Interviewer: How does a binder cover a surface where small residues and exposed hydrocarbon lie between charges of both signs? That is the problem at this site on an archaeal peptidyl-tRNA hydrolase.

The target sequence: MKQAIVARTDIGMGQGKLAAQVAHASLSAYEKADSQLRRQWKDGGQKKVVLKGESERQLHELAEIADSDGIPNALVRDAGHTQLEPGTVTALAVGPAADDRVDRVTGDLSLF

The starting helical minibinder: SEKEKMLELLEKFADAVSDYDKDPDDSKIAANLVSRIMKLVNALLDDEDYEFLAMDLIDAMQAAAEEGAEEADKIIDDIREKIKKVQ

The predicted pose of the binder on its target:
Amino acid sequence: MKQAIVARTDIGMGQGKLAAQVAHASLSAYEKADSQLRRQWKDGGQKKVVLKGESERQLHELAEIADSDGIPNALVRDAGHTQLEPGTVTALAVGPAADDRVDRVTGDLSLF
Amino acid sequence: SEKEKMLELLEKFADAVSDYDKDPDDSKIAANLVSRIMKLVNALLDDEDYEFLAMDLIDAMQAAAEEGAEEADKIIDDIREKIKKVQ
Repeated sequence: MKQAIVARTDIGMGQGKLAAQVAHASLSAYEKADSQLRRQWKDGGQKKVVLKGESERQLHELAEIADSDGIPNALVRDAGHTQLEPGTVTALAVGPAADDRVDRVTGDLSLF
Repeated sequence: SEKEKMLELLEKFADAVSDYDKDPDDSKIAANLVSRIMKLVNALLDDEDYEFLAMDLIDAMQAAAEEGAEEADKIIDDIREKIKKVQ
């Protein structure tokens, strides 16, 4: 069981904002998981990996793959506190789910 | 107790927020803030009595990153009072 969080590296978020967006994505995807997945992931120590995202389009494509595979996922958007367009996608969380299922969505991405 | 552990983790997070506010460009300070929020989120999620506070914690982190320690501390104060009321 793991969760992969894809954080955009192309938009120049400060480290504190990046951390907040990653944590938000992780929790939002967790809330979409059913109770069995939540329990299994927590029992396994809530394993998380953070990966580099290159574009908003990439994050949308990964979310579509996760949706088609029935994997809980969440995109998070900037609330407009920066120079970014309001609603800019900043992070995607995929999982919690079995490691091999998460890897089929995000396995080609580099560790952050 | 579990409550005492949660309060201790919350105070360490509050300290990390204060440090971050003073020097937001220091990468070691930012890394410690990330470590503290992840430890506290993990602890909250691991206990069903405290899980409901996880989003409030994310709100505090967002405030620390975007508004400053004064706004984050208001949210942290609310979280502290909610922890004290957990049975």

Designer: It has to match shape and charge together. All structures here are computed, and each outcome comes from comparing predicted interfaces, with nothing measured.

Interviewer: What happens with isoleucine in place of Met55 and leucine in place of Met61, on the binder's third helix?

Designer: Predicted affinity falls. Met55 rests against target Leu27, and Met61 against target Gly16, Ala19 and Ala20. The variant has no reliable placement, leaving its contacts unknown, so the start remains the working design.

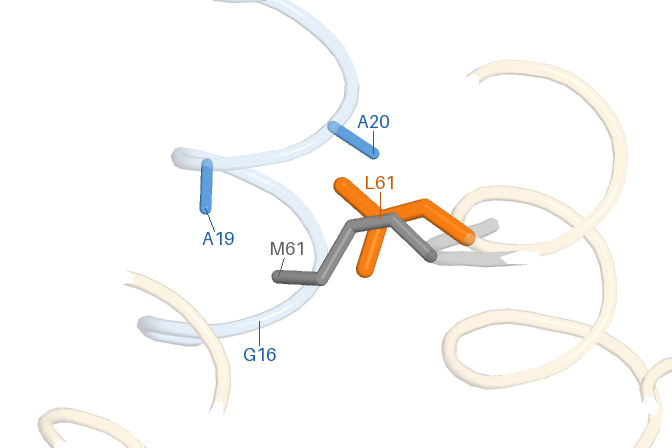
Leucine in place of Met61 near target Gly16, Ala19 and Ala20, with the old side chain gray, the new one orange and target residues blue. Throughout, dashed lines are the polar contacts of just the one model drawn; a bond that most other predictions lack is treated as absent in the text.

Interviewer: And valine in place of both Ala30, on helix two, and Glu66, on helix three?

Designer: That ranks worse. Ala30 touches target Gln15, while Glu66 forms a salt bridge with target Lys17. Valine cannot keep that charge pairing, a possible cause, though the new arrangement is uncertain.

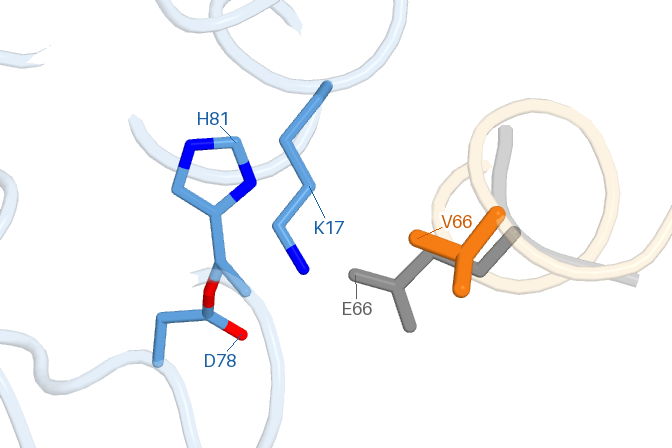
Valine in place of Glu66, near target Lys17, Asp78 and His81.

Interviewer: What about leucine in place of Ala54 and arginine in place of Ile58?

Designer: Predicted affinity falls sharply. These third-helix positions cover target Leu27, Ala23 and His24. Added bulk and charge may crowd that patch, but no dependable structure emerges to show it.

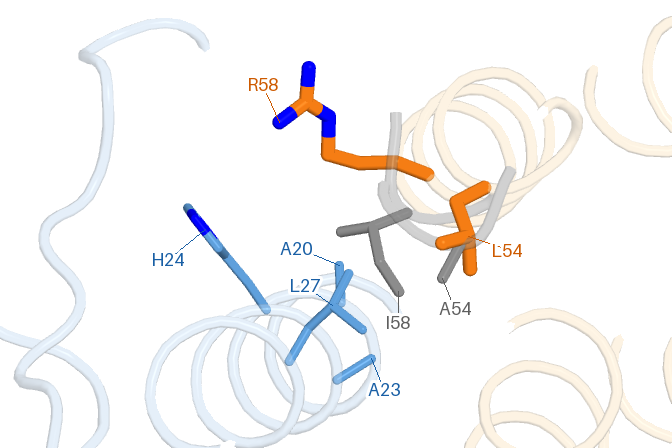
Leucine in place of Ala54 and arginine in place of Ile58, near target Ala23, His24 and Leu27.

Interviewer: How does aspartate in place of Glu66 fare alone?

Designer: It ranks far better and becomes the working design. Both acids pair with target Lys17, touch His81 and lie near the like-charged Asp78. Binder Ala65 gains contact with target Lys17, while binder Met61 loses target Ala19. The shorter side chain may let the helix settle closer while keeping the salt bridge.

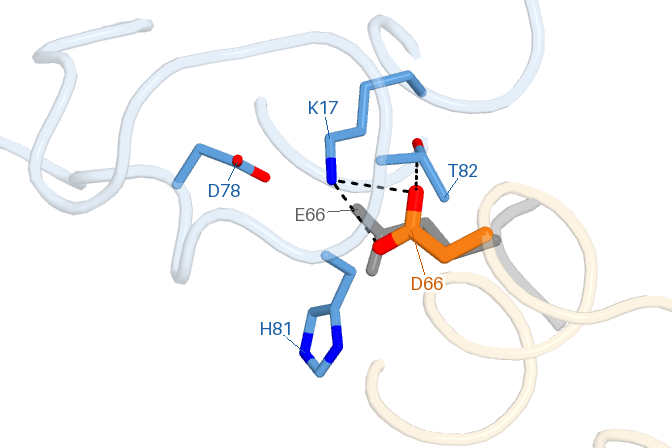
Aspartate in place of Glu66, near target Lys17, Asp78 and His81.

Interviewer: Next, threonine in place of both Ala30 and Ala65?

Designer: Predicted affinity rises, and both carry forward. Position 30 still meets target Gln15, and position 65 target Gly16 and Lys17. Binder Met38, Leu45 and Met61 gain packing against target Ala23, Leu27 and Ala19, respectively. That may outweigh losses that include hydrogen bonds from binder Tyr20 and Gln62, though neither threonine can take sole credit.

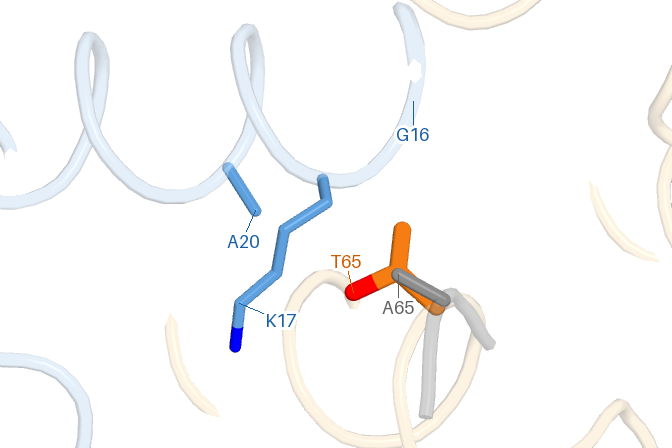
Threonine in place of Ala65, near target Gly16, Lys17 and Ala20.

Interviewer: What of phenylalanine in place of Tyr20, on helix one, with asparagine in place of Glu67, on helix three?

Designer: The pair is expected to hurt. Either ring lies against target Gly16, and position 67 only grazes target His81 in both designs. Binder Met38 loses target Ala23, but the contacts offer no clear explanation.

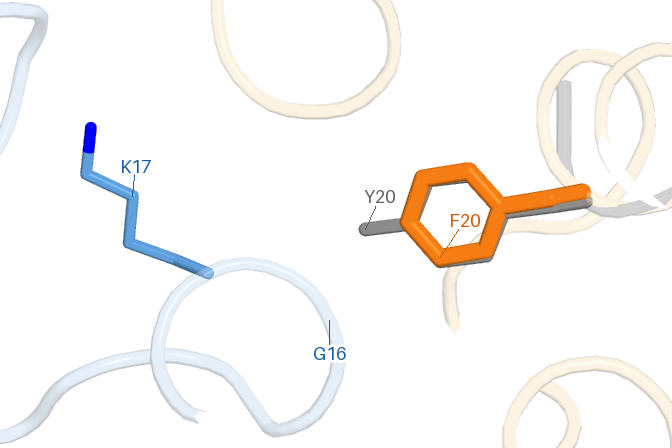
Phenylalanine in place of Tyr20, near target Gly16 and Lys17.

Interviewer: On helix two, isoleucine in place of Asn42 and asparagine in place of Asp46?

Designer: Predicted affinity is much lower. Asn42 hydrogen-bonds to target Lys48 and, through its backbone, to target Gln46, which binder Asp46 also engages. Isoleucine's side chain cannot hydrogen-bond, which may matter, but the variant cannot be placed with confidence.

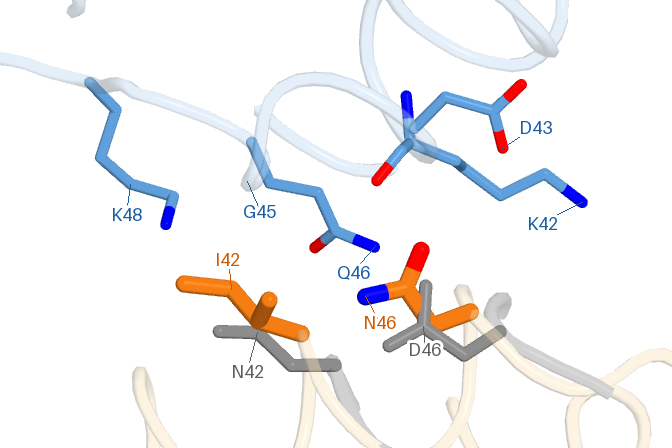
Isoleucine in place of Asn42 and asparagine in place of Asp46, near target Gln46 and Lys48.

Interviewer: Suppose we have glutamate in place of Ser27, on helix two, and alanine in place of Thr65?

Designer: That ranks far worse. Position 27 skims target Gln15 either way. Alanine keeps target Lys17 but loses Gly16, and helix two loses packing against target Ala19, Ala23 and Leu27. Threonine may help seat the binder, although the glutamate could share the blame.

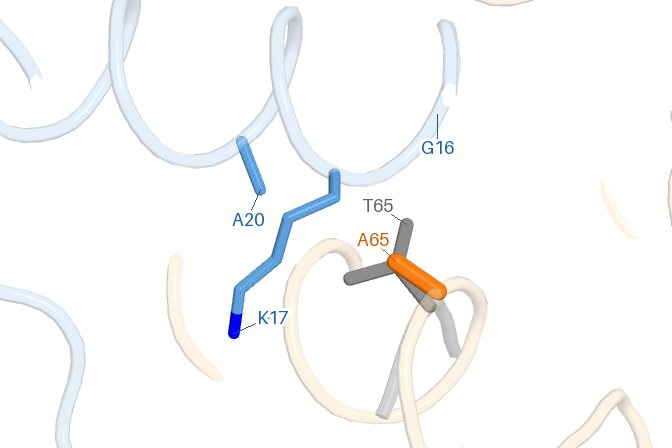
Alanine in place of Thr65, near target Gly16, Lys17 and Ala20.

Interviewer: And arginine in place of Glu51, on helix three?

Designer: It is expected to reduce affinity greatly. Glu51 packs against and hydrogen-bonds to target Tyr30, and forms a salt bridge with target Lys42. Reversing the charge plausibly brings repulsion, though the resulting geometry is unresolved.

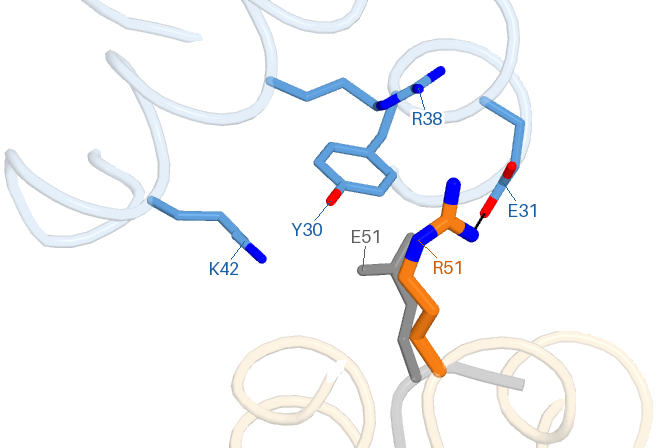
Arginine in place of Glu51, near target Tyr30, Arg38 and Lys42.

Interviewer: What does asparagine in place of Ser27 do?

Designer: Predicted affinity is about the same, so serine stays. Both small polar residues just brush target Gln15. Binder Met38 loses target Ala23 here too, suggesting that this contact alone decides little.

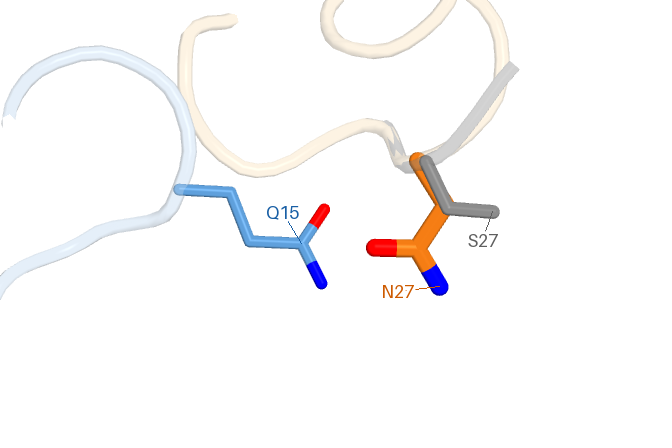
Asparagine in place of Ser27, near target Gln15.

Interviewer: How about tyrosine in place of Met55?

Designer: Predicted affinity falls steeply. Methionine lies against target His24 and Leu27, whereas tyrosine meets Leu27 and Glu31. Binder Met38 and Leu45 lose target Ala23 and Leu27, respectively, so the rigid ring may disturb the neighbouring helix's fit.

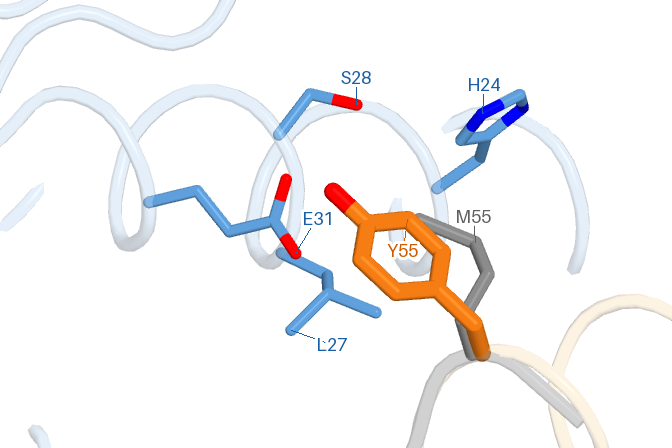
Tyrosine in place of Met55, near target His24, Leu27 and Glu31.

Interviewer: What comes of the trial with leucine in place of both Asn42 and Asp66?

Designer: It ranks far worse, with no trustworthy placement. Leucine can reproduce neither Asn42's hydrogen bond to target Lys48 nor Asp66's salt bridge to target Lys17. Leaving either lysine without a polar partner could be costly.

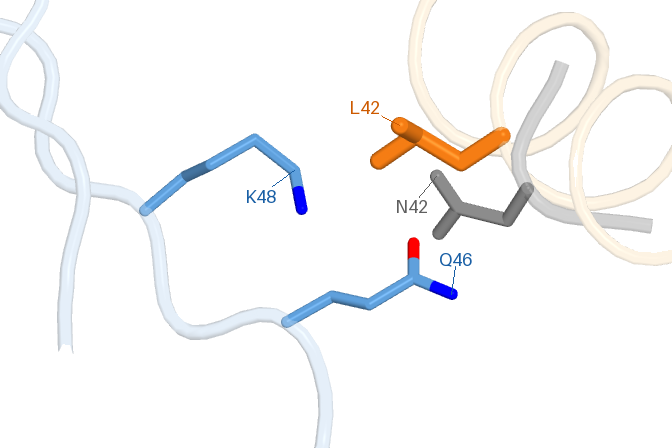
Leucine in place of Asn42, near target Gln46 and Lys48.

Interviewer: Now threonine in place of Tyr20, with tyrosine in place of Leu45 on helix two?

Designer: Predicted affinity is far lower. Leu45 nestles among target Leu27, Tyr30 and Gln46, its backbone bonded to target Lys42. The new tyrosine keeps Leu27 and Tyr30 but hydrogen-bonds to target Glu31, while position 20 trades target Gly16 for Gln15. The binder shifts, and its Asn42 and Asp46 lose target Gln46, which new contacts elsewhere apparently cannot offset.

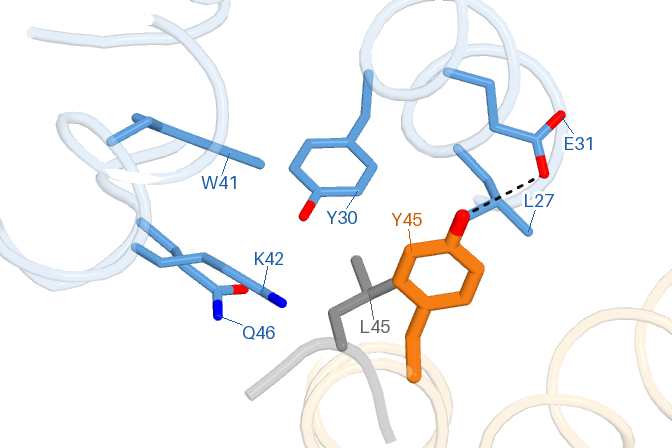
Tyrosine in place of Leu45, near target Leu27, Tyr30, Glu31 and Gln46.

Interviewer: And leucine in place of Met61 with valine in place of Thr65?

Designer: The ranking is essentially unchanged, and neither is kept. Leucine retains target Ala20 but loses Ala19. Valine, similar in shape to threonine, still covers target Gly16 and Lys17, hinting that size matters more there than the hydroxyl.

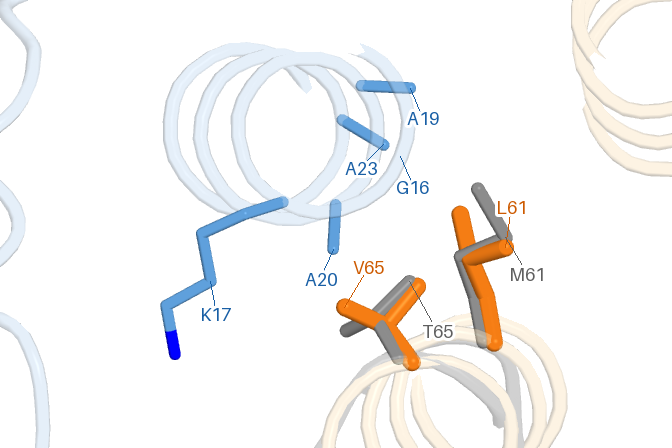
Leucine in place of Met61 and valine in place of Thr65, near target Gly16, Lys17, Ala19 and Ala20.

Interviewer: What about serine in place of Asn42 and threonine in place of Glu67?

Designer: Predicted affinity holds roughly level, so the working design stands. Serine gives up target Lys48 but keeps the backbone bond to target Gln46 and adds a side-chain one, which may compensate. Position 67 loses only its glancing contact with target His81.

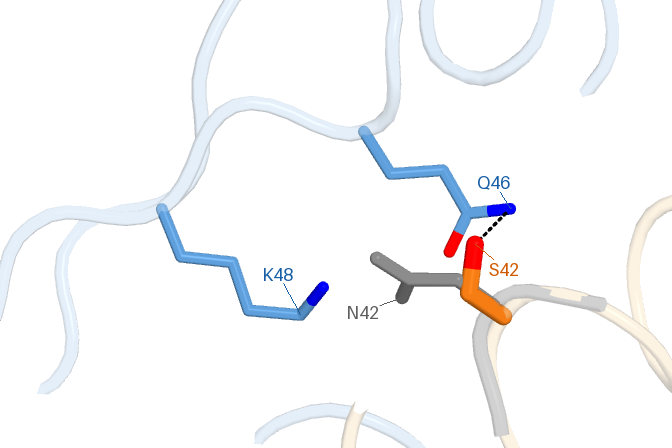
Serine in place of Asn42, near target Gln46 and Lys48.

Interviewer: Then threonine in place of Asp46 and arginine in place of Met55?

Designer: Together they are expected to enhance affinity, and both join the working design. Threonine preserves the hydrogen bond to target Gln46. Arginine, like methionine, lies along target Leu27, but adds hydrogen bonds to target His24 and Ser28 and a salt bridge with Glu31. Its flexible stem and charged tip seem suited to this mixed patch, though the trial does not isolate it.

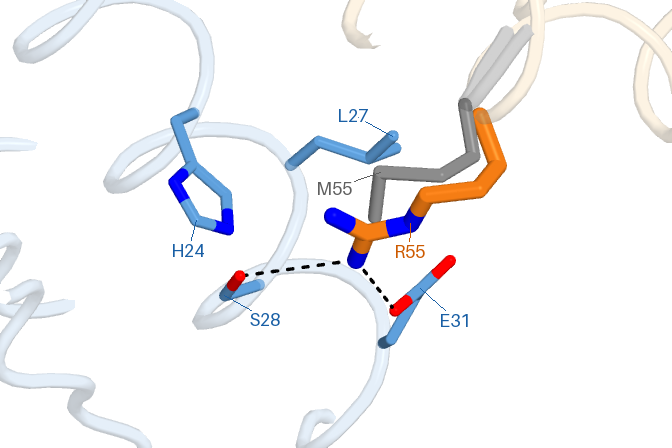
Arginine in place of Met55, near target His24, Leu27, Ser28 and Glu31.

Interviewer: How do lysine in place of Thr65 and aspartate in place of Glu67 fare?

Designer: They rank far worse. Threonine fits against target Gly16, Lys17 and Ala20; lysine loses Gly16 and puts a positive charge beside Lys17. Binder Asp66 also loses its salt bridge to that residue, and position 67 drifts from target His81. Repulsion is a plausible contributor.

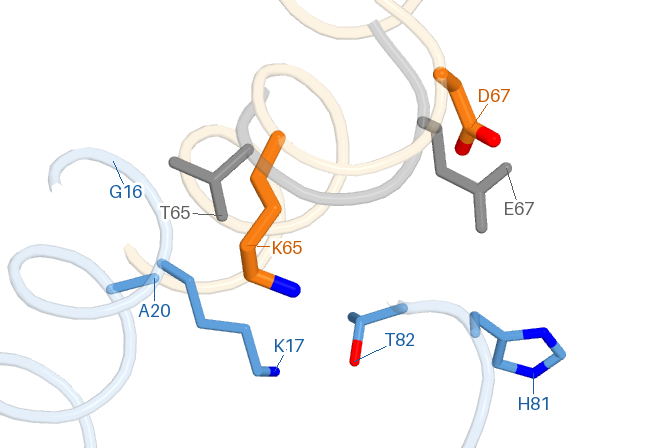
Lysine in place of Thr65 and aspartate in place of Glu67, near target Gly16, Lys17, Ala20 and His81.

Interviewer: And isoleucine in place of Thr65?

Designer: That substitution is expected to hurt. Isoleucine keeps target Gly16 and Lys17 but loses Ala20. Binder Arg55 loses its hydrogen bond to target His24, and binder Tyr20 and Met61 lose some packing. The extra bulk may be too much for this close approach.

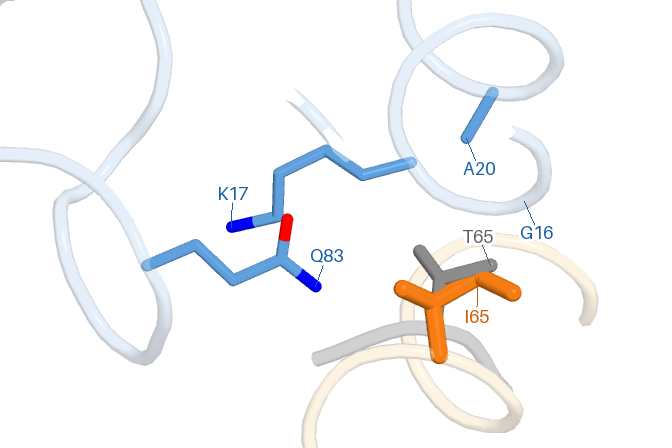
Isoleucine in place of Thr65, near target Gly16, Lys17 and Ala20.

Interviewer: Which design ranks best overall?

Designer: The one with aspartate in place of Glu66, arginine in place of Met55, and threonine in place of Ala30, Asp46 and Ala65. It ranks far better than the start, and its interface is confidently predicted.

Its sequence: SEKEKMLELLEKFADAVSDYDKDPDDSKITANLVSRIMKLVNALLTDEDYEFLARDLIDAMQAATDEGAEEADKIIDDIREKIKKVQ

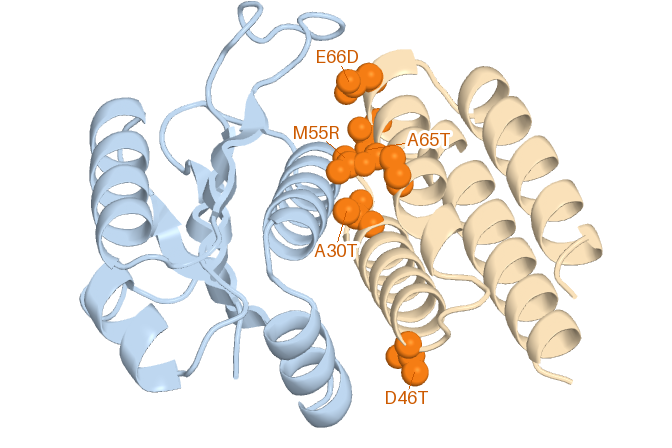
The whole final complex, with the target pale blue, the binder pale orange and side chains that differ from the start as orange spheres.

Interviewer: So what does this target want from a binder?

Designer: The predictions favor a nonpolar centre with matched polar edges, carried mainly by helices two and three. Binder Ala54, Ile58 and Met61 cover the target helix from Ala19 to Leu27, while binder Leu45 meets target Tyr30. Acids flank that centre: Glu51 for target Arg38 and Lys42, and the short Asp66 for target Lys17.

They also favor small polar residues at binder positions 42 and 46, facing target Gln46, a flexible arginine at 55 reaching target Glu31, and a neutral, threonine-sized residue at 65. They argue against arginine at 51, tyrosine at 55 and isoleucine at 65. Less certainly, because the substitutions come in pairs, they disfavor hydrophobic residues at 42 or 66, added bulk at 45, 54 or 58, and a positive charge at 65.